A phenylalanine sits on a helix of the target, a DUF2087 domain-containing protein from Pseudomonas, in a largely helical site that mixes aliphatic side chains with acids and arginines. The binder is a nanobody that meets this site mainly through CDR3. All structures and outcomes here are computed predictions, and none has been tested experimentally.

Target sequence: MNAITQQITQEQRRLAAVNRWFALYDDVERRRDCPSSHHEELLRQADEMDRLGLIDWREWRDLRRLADRGLLKAVAGADYHPCSRLLR

Starting nanobody: ELQLVESGGGLVQAGGSLTVSCAASGRTFGIGAMGWSRQAPGKERELVAGINSNGSTNYADSVKGRFTISRDNAKNTLYLQMNSLKPEDTAMYYCAAIYLSLTGPVKADYFDYWGQGTQVTVSG

Co-folded model of the target and the binder:
């Protein structure tokens, strides 16, 4: 019972973290307003999921590649806006 | 390296049906989400259907009720069954994948791996 419960809880943690990551990725306003800050947080969350063993190295690589594509889209295209406030 | 090859496209009369397939080869272990996108001449590419590793699916409104995505993990093959085809379904259909498993709706810009596409032409 406890081993099965632990496995279900670990899977729930992984799914919650992955869903949170994609909710951030899909936050077009934050990406438009502060593309560098948005990108840095996407990378931080991917690295944290990897550190916690929630994703494997391929999933980690795919998340980082996707974050990079989001940044390029924001700075090269219609999504770019100057950051409206400085982050401290 | 993951490779995706689509097949089954062709010319079909309006109202007809067609199944397109996508064979995955190479590093197929750990494929999480897959999907079909399409692009007609002069139009933006759009997600047609997505499927997660847990089997959940999502569809573009324009194809709901007519198209069905399915996945055969034993054969590493993704399918799109297209019924009640209309001329506006004419497009190049692309298979796509990412290793990441997720539970929410799949979107086209999530995918890292793409096939070269198969043409579907609906006359009539």
């Amino acid at each position: 019972m406890n081993a099965i419960t632990q496995q279900i809880t670990q899977e729930q943690r992984r799914l919650a973290a992955v869903n949170r990551w994609f909710a951030l990725y899909d936050d077009v306003e934050r990406r438009r307003d502060c593309p560098s800050s948005h990108h840095e947080e996407l990378l931080r969350q991917a690295d944290e999921m990897d550190r916690l063993g929630l994703i494997d190295w391929r999933e980690w690589r795919d998340l980082r590649r996707l974050a990079d594509r989001g940044l390029l889209k924001a700075v090269a295209g219609a999504d770019y806006h100057p950051c409206s406030r400085l982050l401290r | 390296e993951l490779q995706l090859v689509e097949s089954g496209g062709g010319l079909v009369q309006a109202g007809g049906s067609l199944t397109v397939s996508c064979a995955a080869s190479g590093r197929t272990f750990g494929i999480g989400a897959m999907g079909w996108s399409r692009q007609a001449p002069g139009k933006e590419r759009e997600l047609v259907a997505g499927i997660n590793s847990n089997g959940s699916t999502n569809y573009a409104d324009s194809v709901k009720g007519r198209f069905t995505i399915s996945r055969d993990n034993a054969k590493n093959t993704l399918y799109l069954q297209m019924n009640s085809l209309k001329p506006e379904d004419t497009a190049m259909y692309y298979c796509a994948a990412i290793y990441l498993s997720l539970t929410g709706p799949v979107k086209a810009d999530y995918f890292d791996y793409w096939g070269q596409g198969t043409q579907v032409t609906v006359s009539g």

Numbering runs sequentially along each chain, with no antibody scheme, which makes that phenylalanine F22. Each mutant is compared with the baseline, the best design so far.

G104H adds an imidazole ring in CDR3, where the glycine only grazes target N19. The ranking is essentially unchanged. The histidine rests against target F22, but the binder's Y99 and Y113 lose hydrogen bonds to target D62 and R65, which may cancel any gain.

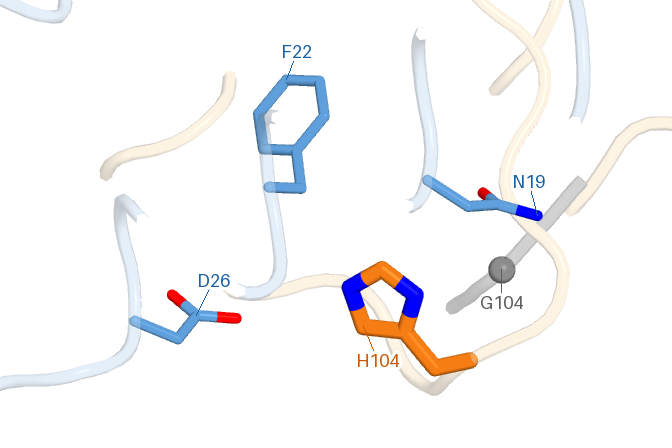
G104H near target N19, F22 and D26, with the old side chain gray, the new one orange and target residues blue. These views use one predicted model apiece and draw its polar contacts as dashes; a bond that most other predictions lack is treated as absent in the text.

K107R alters a CDR3 lysine that lies against target D26 and forms a salt bridge with it. The mutant comes out level. Arginine makes the same interactions, so either cation seems to serve, although binder T103 slips off target L15.

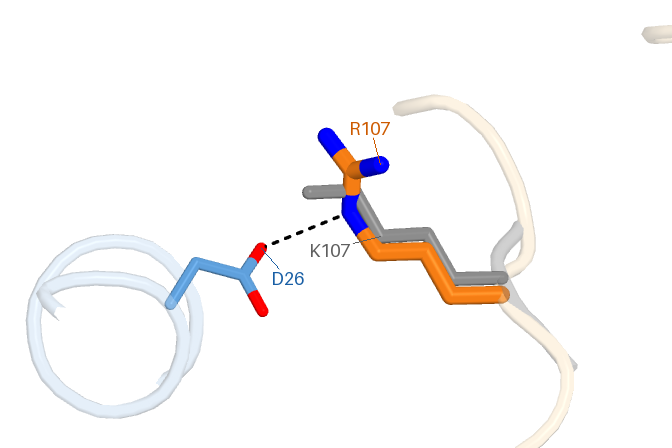
K107R beside target D26.

L100I moves the branch point of a CDR3 leucine nestled among target F22, E59 and L63. The modelled interface improves, and this becomes the baseline. Isoleucine keeps those neighbours and also reaches target V18, probably fitting the largely nonpolar patch more closely.

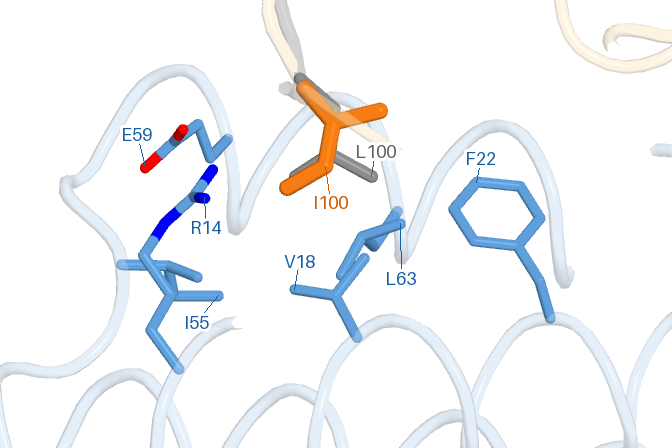
L100I among target V18, F22, E59 and L63.

R27Y and G104T come together. In CDR1, R27 leans on target R58 despite their like charges, while G104 has no steady partner. The ranking barely moves. Tyrosine still lies against R58 and threonine merely brushes target N19, suggesting that the repulsion costs little.

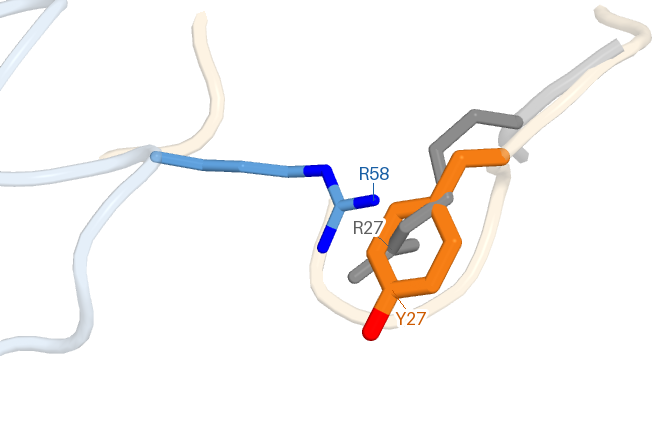
R27Y beside target R58.

Y99W and D109I both fall in CDR3. Y99 touches target R58 and has a backbone hydrogen bond with D62; D109 hydrogen-bonds to target Y25, pairs with K73 and has a backbone bond with R69. This mutant ranks lower. Tryptophan hydrogen-bonds to D62 but leaves R58, while isoleucine rests on Y25 and keeps the backbone bond. Losing the aspartate's polar interactions may be the cost, though neither substitution is isolated.

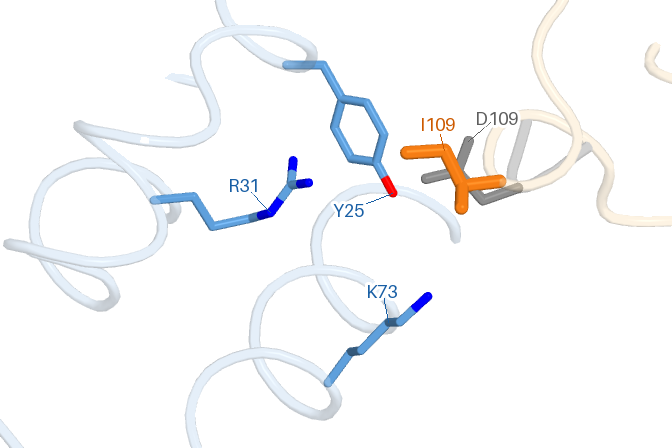
D109I near target Y25, R31 and K73.

I100E puts a carboxylate where isoleucine contacts target V18, F22, E59 and L63. It comes out far behind in the prediction, and the nanobody cannot be placed reliably. Burying a charge among nonpolar groups, beside the acidic E59, is the likely problem.

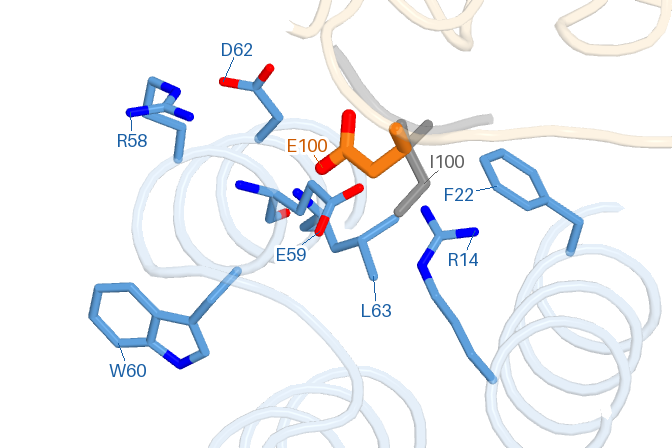
I100E laid onto the baseline pose, near target F22, E59, D62 and L63.

I100G removes the side chain from that same patch. The mutant ranks far lower, again without a dependable pose. Since no charge is introduced, the nonpolar packing itself appears necessary.

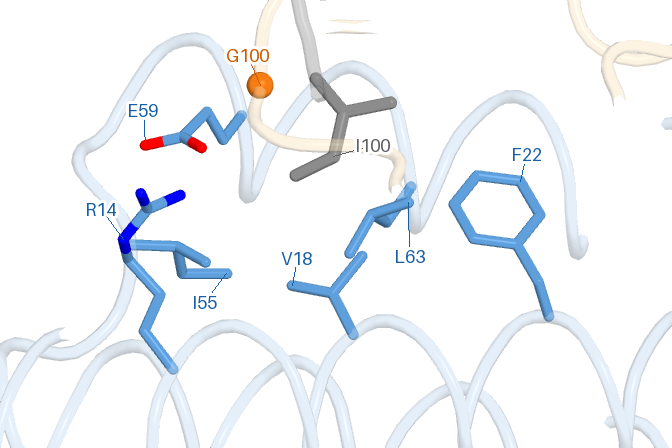
I100G with target V18, F22, E59 and L63.

I100L restores leucine in that patch, while L102P replaces a CDR3 leucine lying on target F22. The pair comes out ahead, and both are carried forward. L100 contacts target V18, E59 and L63, and P102 covers N19 and F22. Binder T103 gains a backbone hydrogen bond with N19, although Y99 loses its hold on target R58 and D62, and binder D109 approaches the like-charged D26. Proline may steady the loop, but its share cannot be separated from leucine's here.

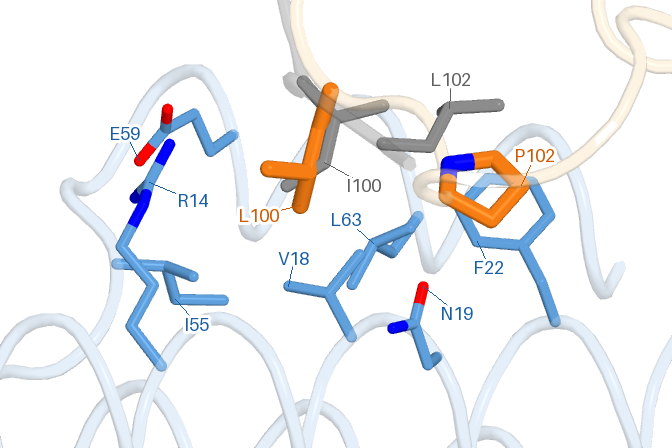
I100L and L102P against target V18, N19, F22, E59 and L63.

L100I now accompanies Y110E. The leucine touches target V18, E59 and L63, while the CDR3 tyrosine spans target F22, Y25 and D26 and hydrogen-bonds to D26. The modelled interface deteriorates sharply, leaving no trustworthy placement. Isoleucine was acceptable before the proline arrived, so suspicion falls on trading an aromatic ring for an acid beside D26.

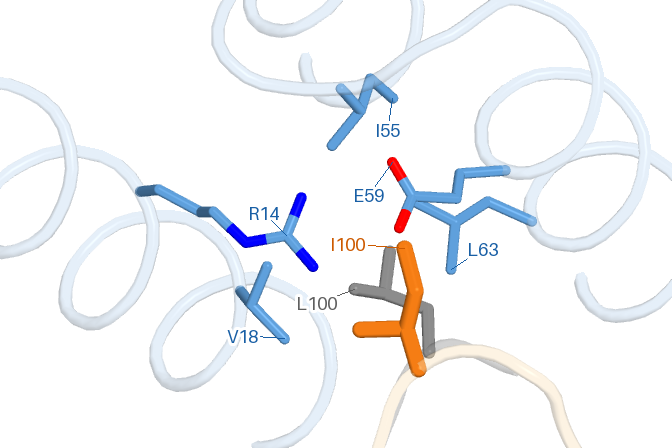
L100I laid onto the baseline pose, near target V18, E59 and L63.

Y110M swaps that same tyrosine for a flexible, uncharged side chain. It ranks far lower. Methionine holds only target F22, and new contacts from binder D109 and D112 do not compensate. Hydrophobicity alone seems insufficient: the broad ring, its hydrogen bond or both probably matter.

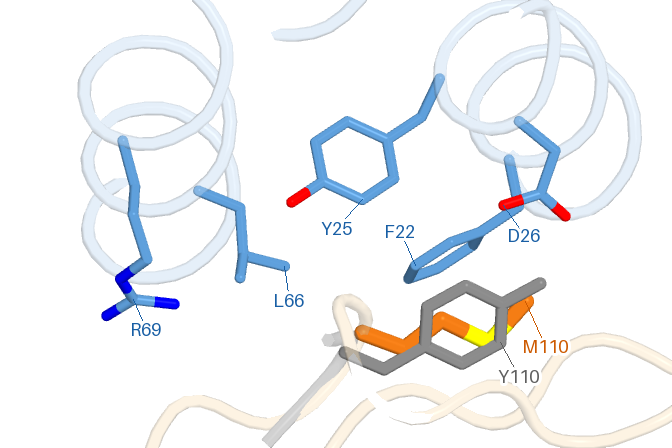
Y110M near target F22, Y25 and D26.

R27K changes the CDR1 arginine that touches target R58 and, in this baseline, also lies near R61. The prediction is much the same. Lysine still sits against the like-charged R58, consistent with a permissive position.

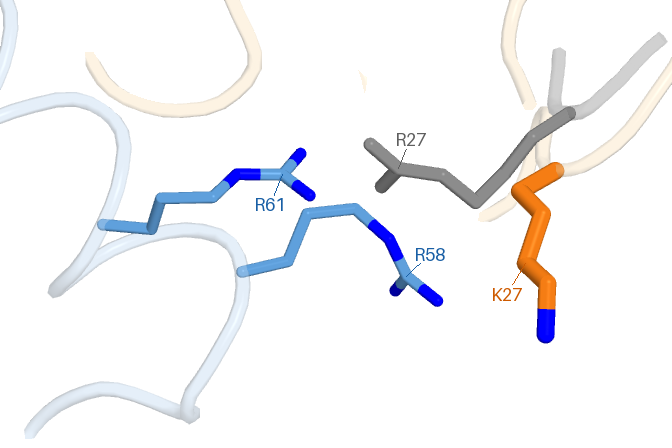
R27K beside target R58 and R61.

F111L replaces a CDR3 phenylalanine whose contact is a backbone hydrogen bond with target R69. The mutant ties with the baseline and is not kept. That bond survives, presumably because it needs no ring. Binder I98 gains contact with target L66, and binder D112 a salt bridge with R65, to no evident advantage.

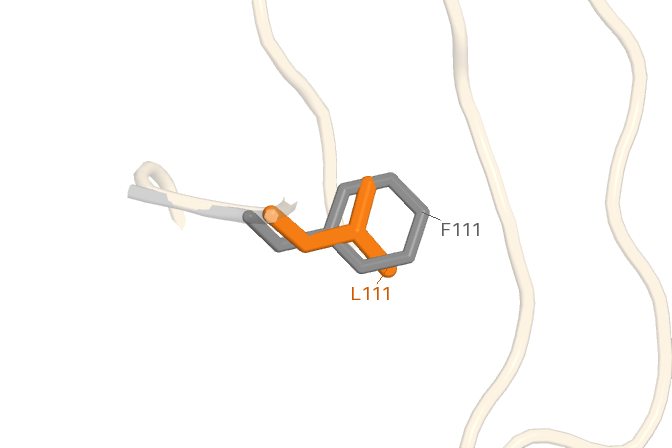
F111L, with no target residue close enough to be drawn.

D112K reverses the charge of a CDR3 aspartate that pairs with target R69 but sits near the acidic D62. It comes out behind. The salt bridge is gone and lysine approaches target R65, a likely repulsion that a new pairing of binder E1 with target R61 does not offset.

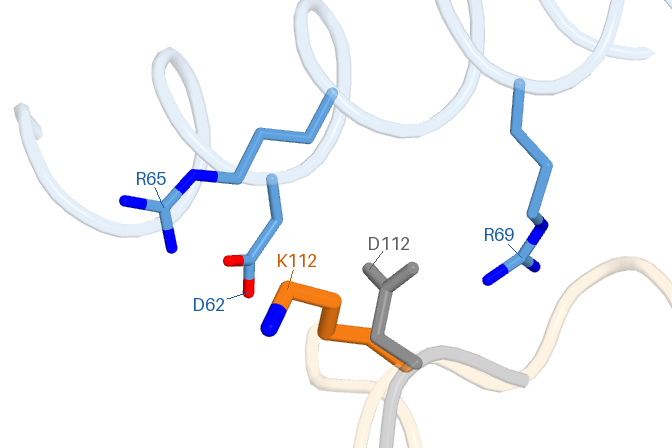
D112K among target D62, R65 and R69.

Y99V and Y110A shrink two tyrosines, the first now only skimming target D62, the second lying across target F22, Y25 and D26. This mutant ranks far lower and has no reliable pose. Loss of Y110 is the likelier cause, given the methionine result, though valine may contribute.

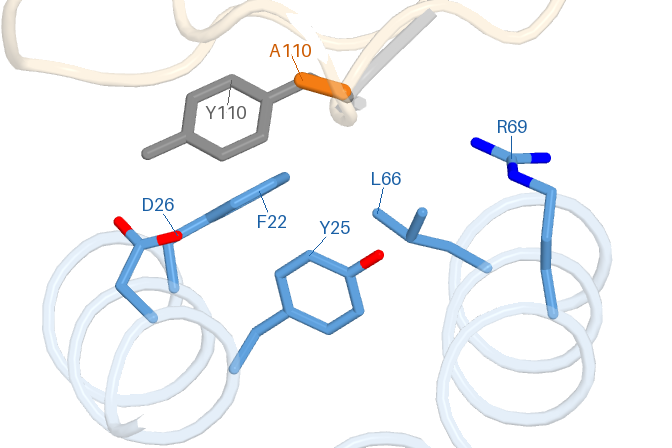
Y110A laid onto the baseline pose, near target F22, Y25 and D26.

D112W exchanges the aspartate, with its salt bridge to target R69 and proximity to D62, for an indole. The modelled interface improves, and the substitution joins the baseline. Tryptophan lies against target R65 and R69, plausibly through cation–π interactions, and brings no acid near D62. Elsewhere, binder E1 pairs with target R61, binder I98 meets D62, and binder D109 gains a backbone hydrogen bond with Y25.

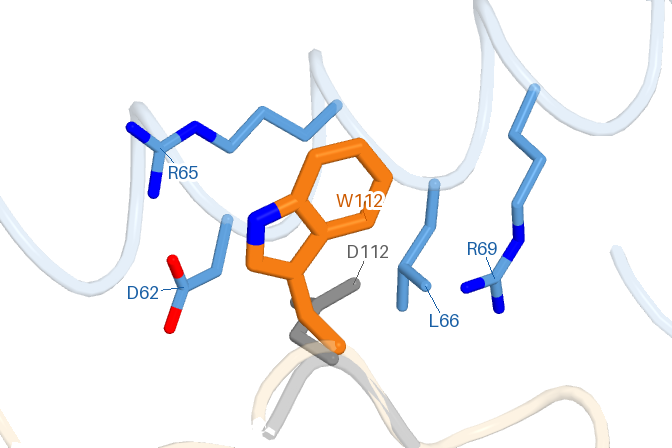
D112W among target D62, R65, L66 and R69.

L100P puts a ring in place of the leucine touching target V18, E59 and L63. The ranking holds steady, so leucine stays. Proline reaches the same residues, apparently supplying enough nonpolar surface. Around it, binder R27 gains a salt bridge with target D62, while binder D109 no longer rests against Y25.

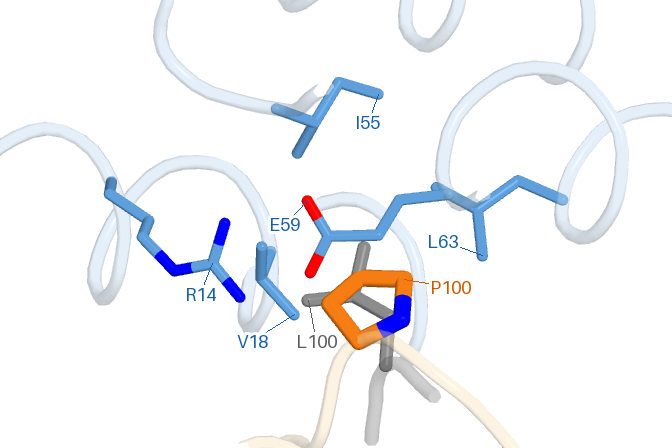
L100P among target V18, E59 and L63.

P102G removes the ring that covers target N19 and F22. The mutant ranks lower. Glycine makes only glancing contact with target V18, N19 and F22, and binder E1 loses its salt bridge. Reduced packing and a looser loop are both plausible reasons.

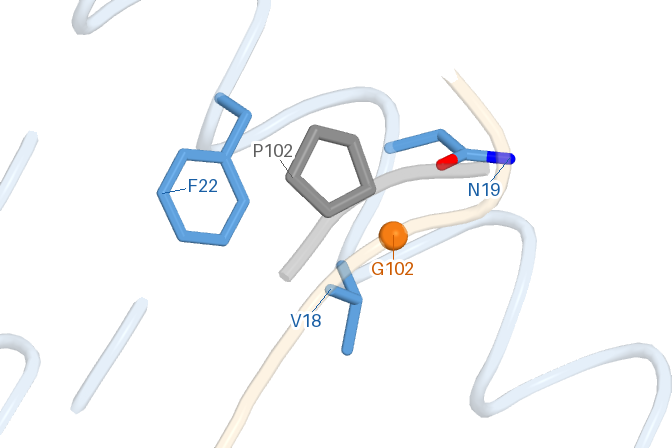
P102G near target V18, N19 and F22.

The best design overall carries L102P and D112W, with position 100 back at its original leucine. It ranks far higher than the start, and its interface is predicted with confidence.

Final nanobody: ELQLVESGGGLVQAGGSLTVSCAASGRTFGIGAMGWSRQAPGKERELVAGINSNGSTNYADSVKGRFTISRDNAKNTLYLQMNSLKPEDTAMYYCAAIYLSPTGPVKADYFWYWGQGTQVTVSG

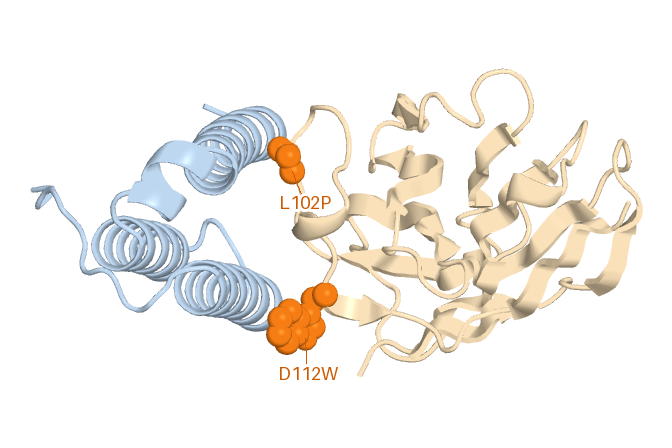
The whole final complex, with the target pale blue, the binder pale orange and side chains that differ from the start as orange spheres.

The predictions favor a CDR3 anchored by binder positions 100 and 110. Position 100 needs a nonpolar side chain against target V18, E59 and L63, and leucine, isoleucine and proline each serve in the backgrounds tried. Position 110 wants tyrosine, lying over target F22 and Y25 and hydrogen-bonding to D26. Proline suits 102, against target N19 and F22, and tryptophan suits 112, against target R65 and R69. Polar support comes from binder T103 at N19, a cation at 107 facing D26, Y113 at R61, D62 and R65, and probably the aspartate at 109. Binder positions 27, 104 and 111 seem indifferent to the substitutions tried. The things to avoid are an acid or glycine at 100, glycine at 102, lysine at 112 beside the target's arginines, and giving up the tyrosine at 110.